Fitting a nanobody to a polar helical face of a phage KTSC domain

A surface rich in serine, lysine and glutamate is comfortable in water, so a binder has to replace the hydrogen bonds it displaces and make use of what little nonpolar area there is. That was the problem posed by this patch of helices and loops on a KTSC domain-containing protein from an unclassified Caudoviricetes phage.

Target sequence, possibly one domain of the protein: MNRQEVKSSNIKTIGHEGDKLHVEFNNGKVFEYEGVSTEQYGELMSSKSIGSHFFKNIRNNHKCCEVGCK

Starting nanobody (VHH): QVQLQESGGGLVQAGGSLRLSCAASGSISSDYGAGWYRQAPGKEREFVAGINSDGNTGYADSVKGRFTISRDNAKNTVYLQMNSLKPEDTAVYYCAVSEYEDGYYPGEYIKVRSYWGQGTQVTVSS

The two are predicted to dock like this:
Amino acid sequence: MNRQEVKSSNIKTIGHEGDKLHVEFNNGKVFEYEGVSTEQYGELMSSKSIGSHFFKNIRNNHKCCEVGCK
Amino acid sequence: QVQLQESGGGLVQAGGSLRLSCAASGSISSDYGAGWYRQAPGKEREFVAGINSDGNTGYADSVKGRFTISRDNAKNTVYLQMNSLKPEDTAVYYCAVSEYEDGYYPGEYIKVRSYWGQGTQVTVSS
């Protein structure tokens, strides 16, 4: 999944493919969030604050796991 | 009351370019976000590109590297530059605009209104 840099105090990069959202935080950890529609991704990327929108509307409403960590 | 007017659609050969415009009329807050969506016959509407007030942009994978969203805040207008067009880009393209206000907590924002345009047809022939 390709991610892009975003202007946010808490989030470094974001990518979306299918129904999976990948979020890289400033500490370098990457999480995959499930069930994120393309409509929800569009709302995120057009929102007033990427970080605020993500933490309020996505983080706790979708199953997630850390990518690349066991 | 805000109304959105899309323009710039039409028929174009594969490999060609079009520039869509979305002009907002009426009073709109300066903190709006905007996006382009498209719907082909028999398919659900899908996200194409979005832009927020900070200049963050996002693109569907199918259009990355070919389409560019931009905005002109002085004119309250959002643009979609579409290059290297393919027949699968054929759809009705819709502009959407969202207005935000401060929430209860510092740094929190709440979407208070959404607007959609009527759509403009883009047809890409091979």

All structures and binding outcomes here came from a structure prediction model, and none was measured. Numbering runs sequentially along each chain rather than by an antibody scheme, and residues are the nanobody's unless marked as the target's. Each mutant was made from, and compared with, the best design so far, called the incumbent.

1. The first mutant was I51L/Y109R. I51 in CDR2 grazed target M45 and S46, and Y109 in CDR3 lay against target K48 and S49. The calculation strongly disfavored the pair, and the starting design stayed. No reliable complex emerged. An arginine near target K48 could have been repelled, or leucine could have fitted CDR2 poorly.

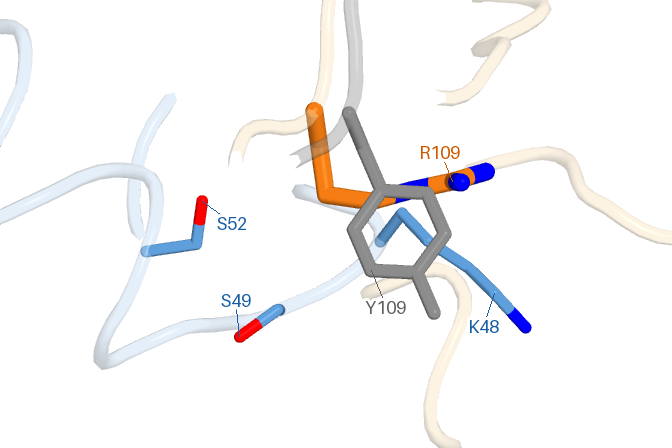
Y109R overlaid on the earlier pose near target K48, S49 and S52, with old side chains gray, new ones orange and target residues blue. In every panel, a dashed line is a polar contact in that particular model; the discussion ignores those that don't recur across predictions.

2. S98Y/Y100F altered CDR3, where S98 had no lasting contact and Y100 rested on target S47 and K48. This was predicted to be beneficial and became the incumbent. Y98 reached target S46, and F100 kept the same partners without a hydroxyl. Framework D61 and K64 gained hydrogen bonds to the target backbone, and D61 no longer sat close to the like charge of target E17. Extra aromatic coverage plausibly helped, though neither substitution was tested alone.

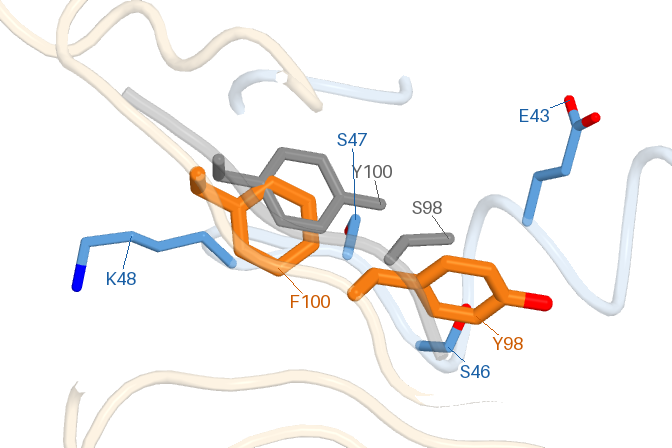
S98Y/Y100F beside target E43, S46, S47 and K48.

3. Next came T57A/G58A/P106Y. In CDR2, the backbone of T57 hydrogen-bonded to target Q4 and G58 skimmed target Y41 and M45, while P106 in CDR3 had no steady partner. Predicted binding was stronger, and all three were carried forward. A58 settled against target M45, a reasonable nonpolar match for a methyl group, but Y106 found no partner. The pose also shifted: Y59 took over the backbone bond to target Q4, framework F47 gained one to target T38, and D31 lost its salt bridge to target K48. The benefit may have come from this reseating as a whole.

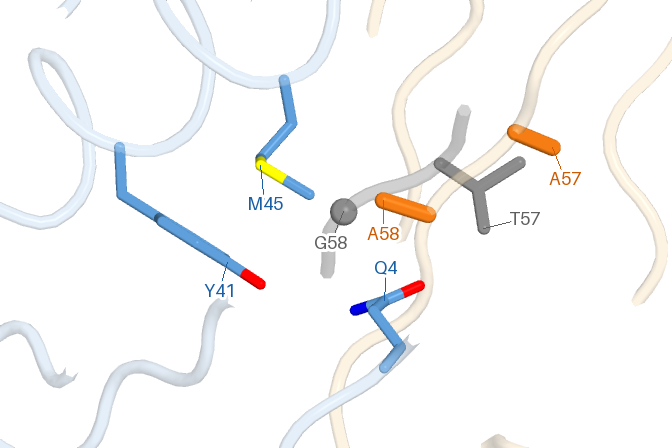
T57A/G58A with target Q4, Y41 and M45.

4. G33N/Y59E replaced a CDR1 glycine that brushed target S46 and the tyrosine whose backbone bonded to target Q4. The mutant was far less likely to bind, by the model, and was dropped. It had no dependable pose. Position 33 may have lacked room for a side chain, though the new charge at 59 could also have contributed.

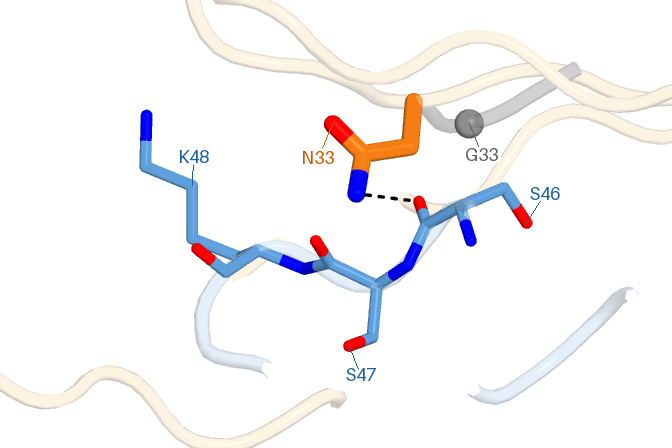
G33N near target S46, S47 and K48.

5. In D31S/G50A/N56L/G107I, only N56 had been touching the target, lightly, at its K7. The set was predicted to be neutral, so the incumbent remained. A50 met target M45 and S46, L56 leaned on target K7, and D54 formed a salt bridge with target K48; S31 and I107 stayed free. Those gains may have been offset by the loss of the F47 backbone bond to target T38 and of N52's packing against target S47.

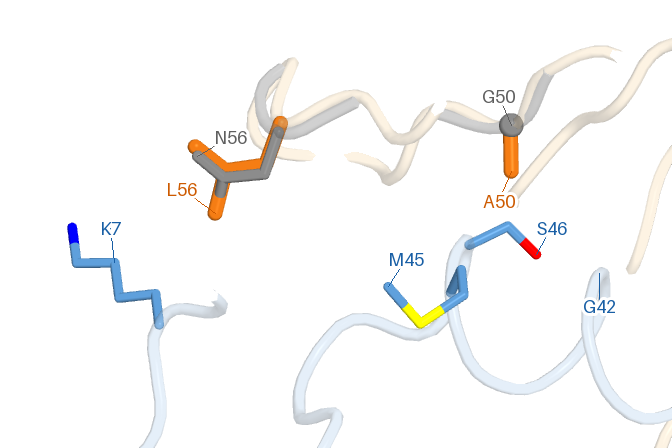
G50A/N56L among target K7, G42, M45 and S46.

6. A34R/N52V/N56S/V112I touched all three CDRs. N52 sat against target S46 and S47 and hydrogen-bonded to the backbone of the latter. A34 grazed target S46, N56 grazed target K7, and V112 contacted target E43. The combination was predicted to be severely damaging and was discarded. The model could not place it convincingly. Valine cannot make a side-chain hydrogen bond, and arginine was probably too large for position 34.

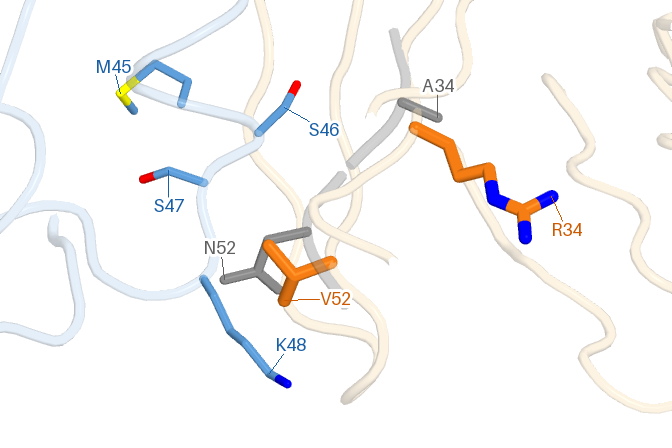
A34R/N52V facing target M45, S46, S47 and K48.

7. The next mutant was S53Q/A57Q/F100Y/I110S. S53 and A57 were in slight contact with target K48 and Q4, respectively. F100 covered target S46, S47 and H53, and I110 lay on target H53 and K56 with a backbone bond to target N57. Predicted binding was weaker, and the incumbent stood. Q53 reached target K48 and Y100 bonded to the backbone of target E43, but Y100 left target H53, S110 only skimmed target K56 and N57, and D102 lost a salt bridge to target K56. Uncovering the histidine likely cost more than the new contacts returned.

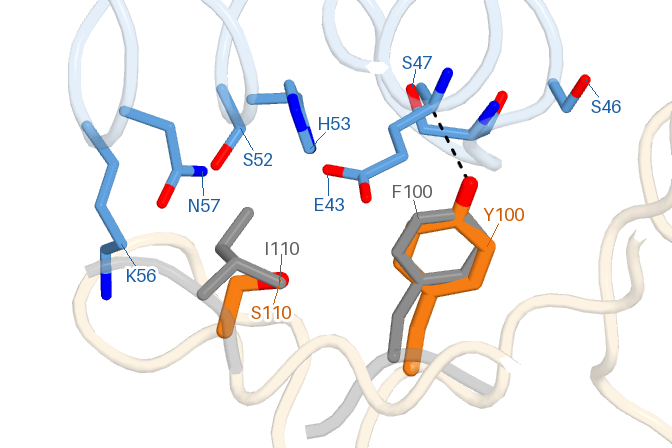
F100Y/I110S with target E43, S46, S47, H53, K56 and N57.

8. G33V/D54E/Y98W/I110V changed two marginal contacts, G33 at target S46 and D54 at target K48, and two firmer ones, Y98 at target E43 and I110 at target H53, K56 and N57. The calculation disfavored it heavily, so nothing was kept. No credible pose was found. Crowding at position 33 was again a suspect, alongside a bulkier ring at 98 and a shorter side chain at 110.

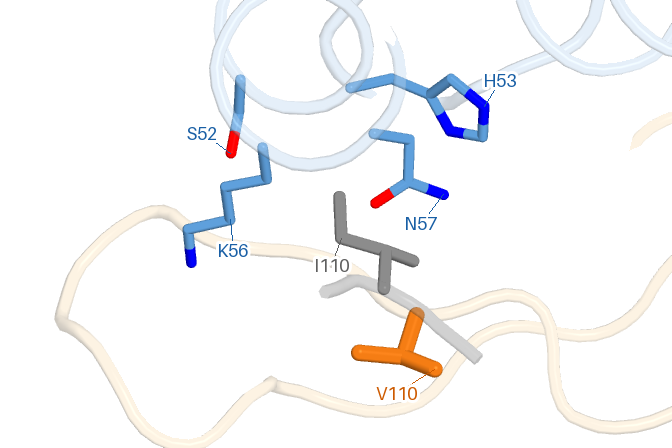
I110V overlaid on the earlier pose by target S52, H53, K56 and N57.

9. A34Y/N52L revisited the alanine next to target S46 and the asparagine bonded to the backbone of target S47. It was predicted to be highly deleterious and was rejected. The complex could not be modelled with confidence. As in mutant 6, added bulk at 34 came together with a lost amide at 52, so either could have been responsible.

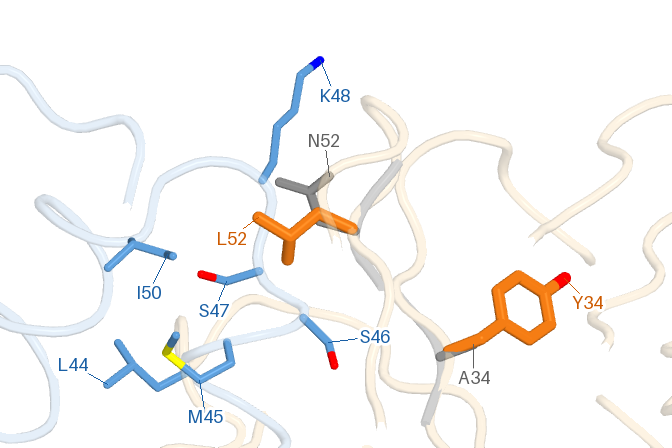
A34Y/N52L overlaid on the earlier pose along target L44 to K48 and I50.

10. With I51L/A58L/Y98T, the outgoing residues were I51 at the edge of target S46, A58 on target M45 and Y98 on target E43. Predicted binding was much weaker, and the incumbent was retained. No settled pose resulted. Leucine may have overfilled the space beside the methionine, and threonine removed a broad ring. I51L had also been present in mutant 1.

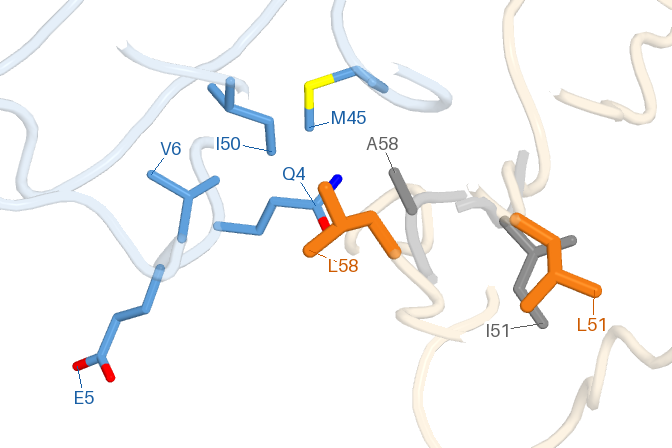
I51L/A58L near target Q4, E5, V6, M45 and I50.

11. Y59L/F100W swapped the residue bonded to target Q4 and the ring over target S46, S47 and H53. Both were predicted to be tolerated together, without displacing the incumbent. L59 kept the hydrogen bond, as a main-chain interaction allows. W100 preserved the ring's contacts and added target E43, suggesting room for a larger aromatic but little reward for it.

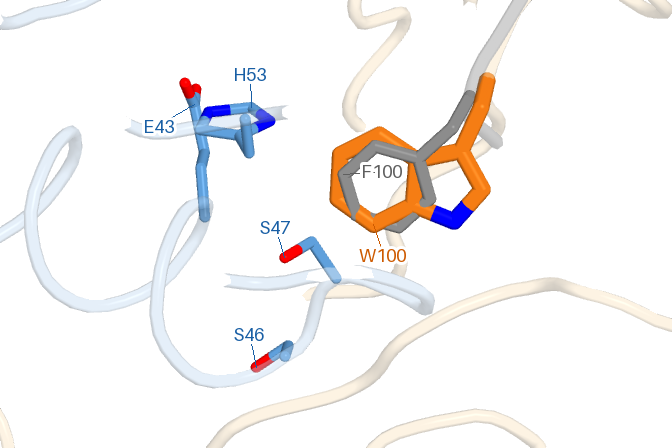
F100W against target E43, S46, S47 and H53.

12. N52Q/E108D/Y109R/S114T came next. N52 held target S46 and S47, E108 brushed target K56, and S114 had no regular partner. Y109, in the incumbent's pose, lay against target N57 and N61 and hydrogen-bonded to the latter. The mutant was favored by the calculation and took over as incumbent. Q52 kept the bond to the target S47 backbone and extended to target I50, R109 kept the bond to target N61, and D31 regained its salt bridge with target K48. D108 and T114 made only glancing contacts. A longer amide that preserved the hydrogen bond may have helped, though it was not isolated. Y109R, part of the unfavorable mutant 1, was evidently acceptable in this setting.

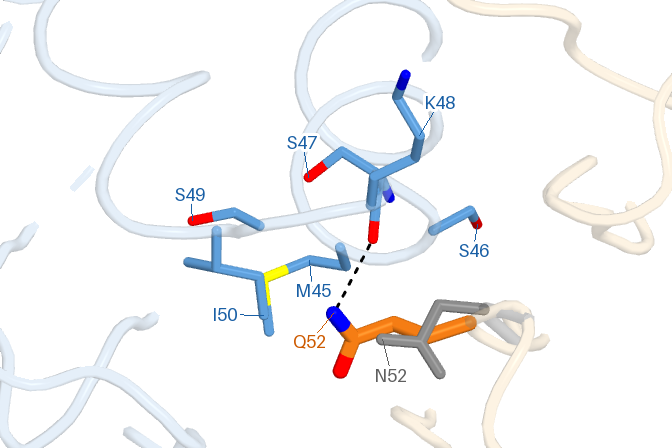
N52Q beside target M45 through I50.

13. G33F/R109K altered the glycine near target S46 and the arginine bonded to target N61. By the model, binding became far less likely, and neither was adopted. There was no trustworthy pose. Lysine kept the charge but lacked arginine's hydrogen-bonding geometry; the simpler inference was that position 33 again could not accommodate a side chain.

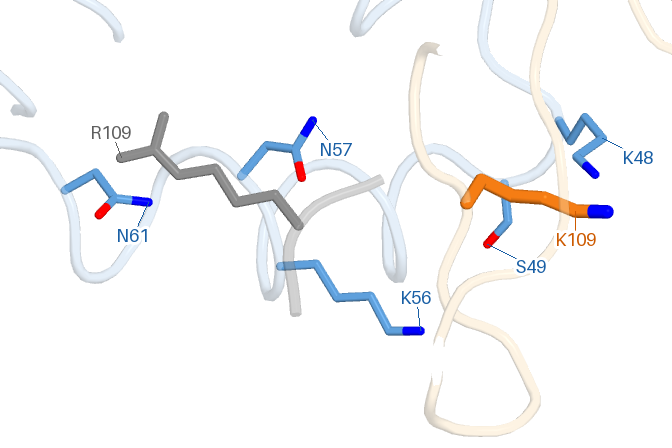
R109K overlaid on the earlier pose near target K48, S49, K56, N57 and N61.

14. In D31N/A57S/Y98H, D31 had been salt-bridged to target K48, A57 had grazed target Q4, and Y98 had spanned target G42, E43 and S46. Predicted binding was essentially unchanged, leaving the incumbent in place. N31 lost the salt bridge, H98 retained only target E43, and A34 lost a backbone bond to target S46, while F100 picked up target E43. The lost contacts were apparently dispensable or compensated.

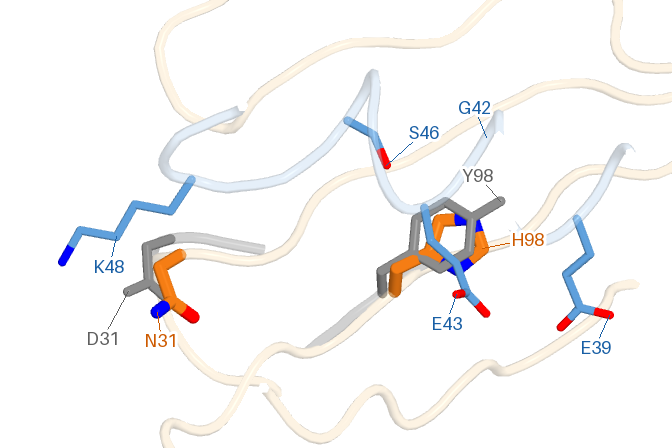
D31N/Y98H with target E39, G42, E43, S46 and K48.

15. A34M/Y59F/F100I/I110V replaced four contact residues. The backbones of A34 and Y59 bonded to target S46 and Q4, F100 covered target S46 to K48 and H53, and I110 met target H53, K56 and N57. The set was predicted to be very damaging and was not kept. Its placement was unreliable. Methionine may have crowded position 34, while both residues flanking the target histidine became smaller.

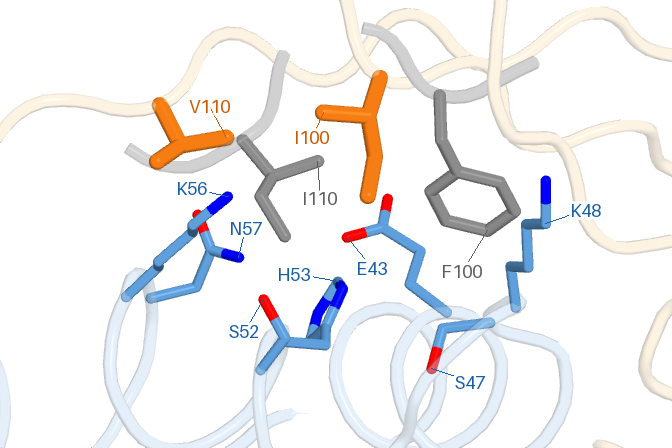
F100I/I110V overlaid on the earlier pose around target S47, K48, H53, K56 and N57.

16. G50N/Y98L/G103K/R109H involved G50, just touching target S46; Y98, across target G42, E43 and S46; G103, with no stable contact; and R109, bonded to target N61. The calculation strongly disfavored it, and the incumbent held. With no convincing complex to inspect, the cause stayed open: crowding at 50, loss of the ring at 98 and shorter reach at 109 were all plausible.

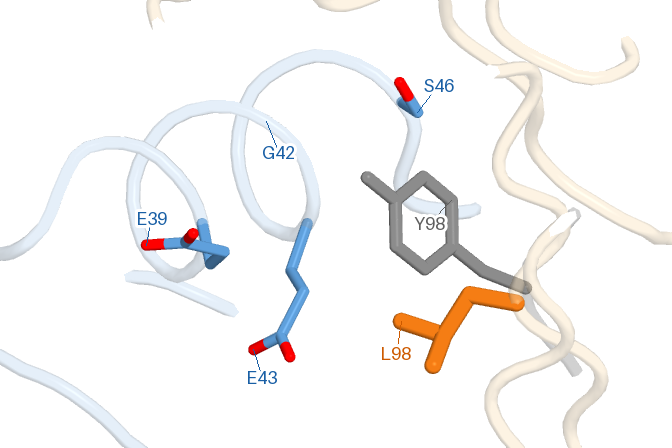
Y98L overlaid on the earlier pose by target E39, G42, E43 and S46.

17. In I51V/N56T/F100R/D102E, I51 and N56 had lightly touched target S46 and K7, F100 had covered target S46 to K48 and H53, and D102 had no consistent partner. This was predicted to be deleterious and was set aside. R100 gave up the ring's packing and brought positive charge close to target K48, and I110 lost target H53. Repulsion and lost coverage were the likely causes, as the other substitutions changed few contacts.

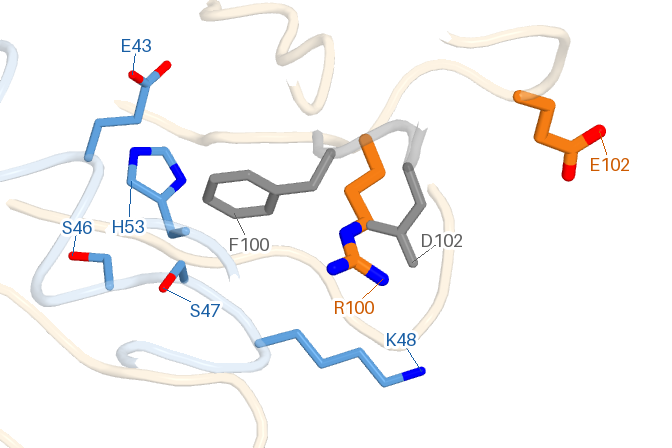
F100R/D102E near target E43, S46, S47, K48 and H53.

The best design overall was mutant 12, which carried N52Q/T57A/G58A/S98Y/Y100F/P106Y/E108D/Y109R/S114T. It had a confidently modelled interface and was predicted to bind far better than the start.

Final sequence: QVQLQESGGGLVQAGGSLRLSCAASGSISSDYGAGWYRQAPGKEREFVAGIQSDGNAAYADSVKGRFTISRDNAKNTVYLQMNSLKPEDTAVYYCAVYEFEDGYYYGDRIKVRTYWGQGTQVTVSS

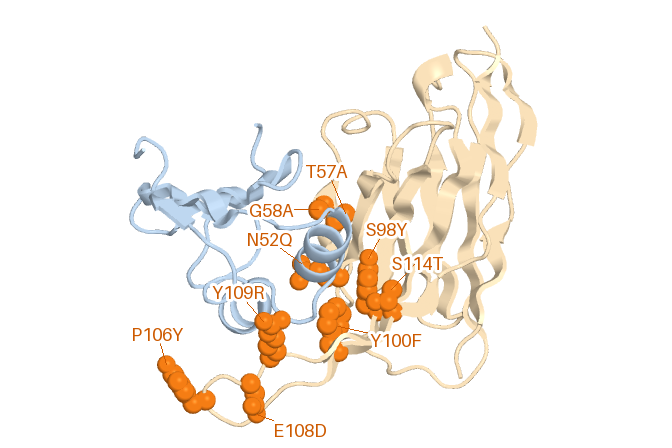
The final complex, with the target pale blue, the nanobody pale orange and side chains that differ from the start as orange spheres.

Because substitutions always came in groups, the preferences at single positions were inferences. The predictions favored close coverage of the target from G42 to K48 and around H53. That meant an aromatic at 98, preferably tyrosine; phenylalanine or tryptophan at 100; isoleucine at 110 against target H53 and K56; and a small alanine at 58 beside target M45. Framework F47 covered target Y41 and G42.

The favored polar anchors were an amide at 52 for the backbone of target S47, arginine or tyrosine at 109 for target N61, and main-chain bonds from 59 to target Q4 and from 110 to target N57. The salt bridge from D31 to target K48 appeared optional.

The predictions argued against enlarging G33 or A34 next to target S46, replacing I51, putting a hydrocarbon side chain at 52, losing the ring at 98 or 100, shrinking I110, or placing a positive charge at 100 beside target K48.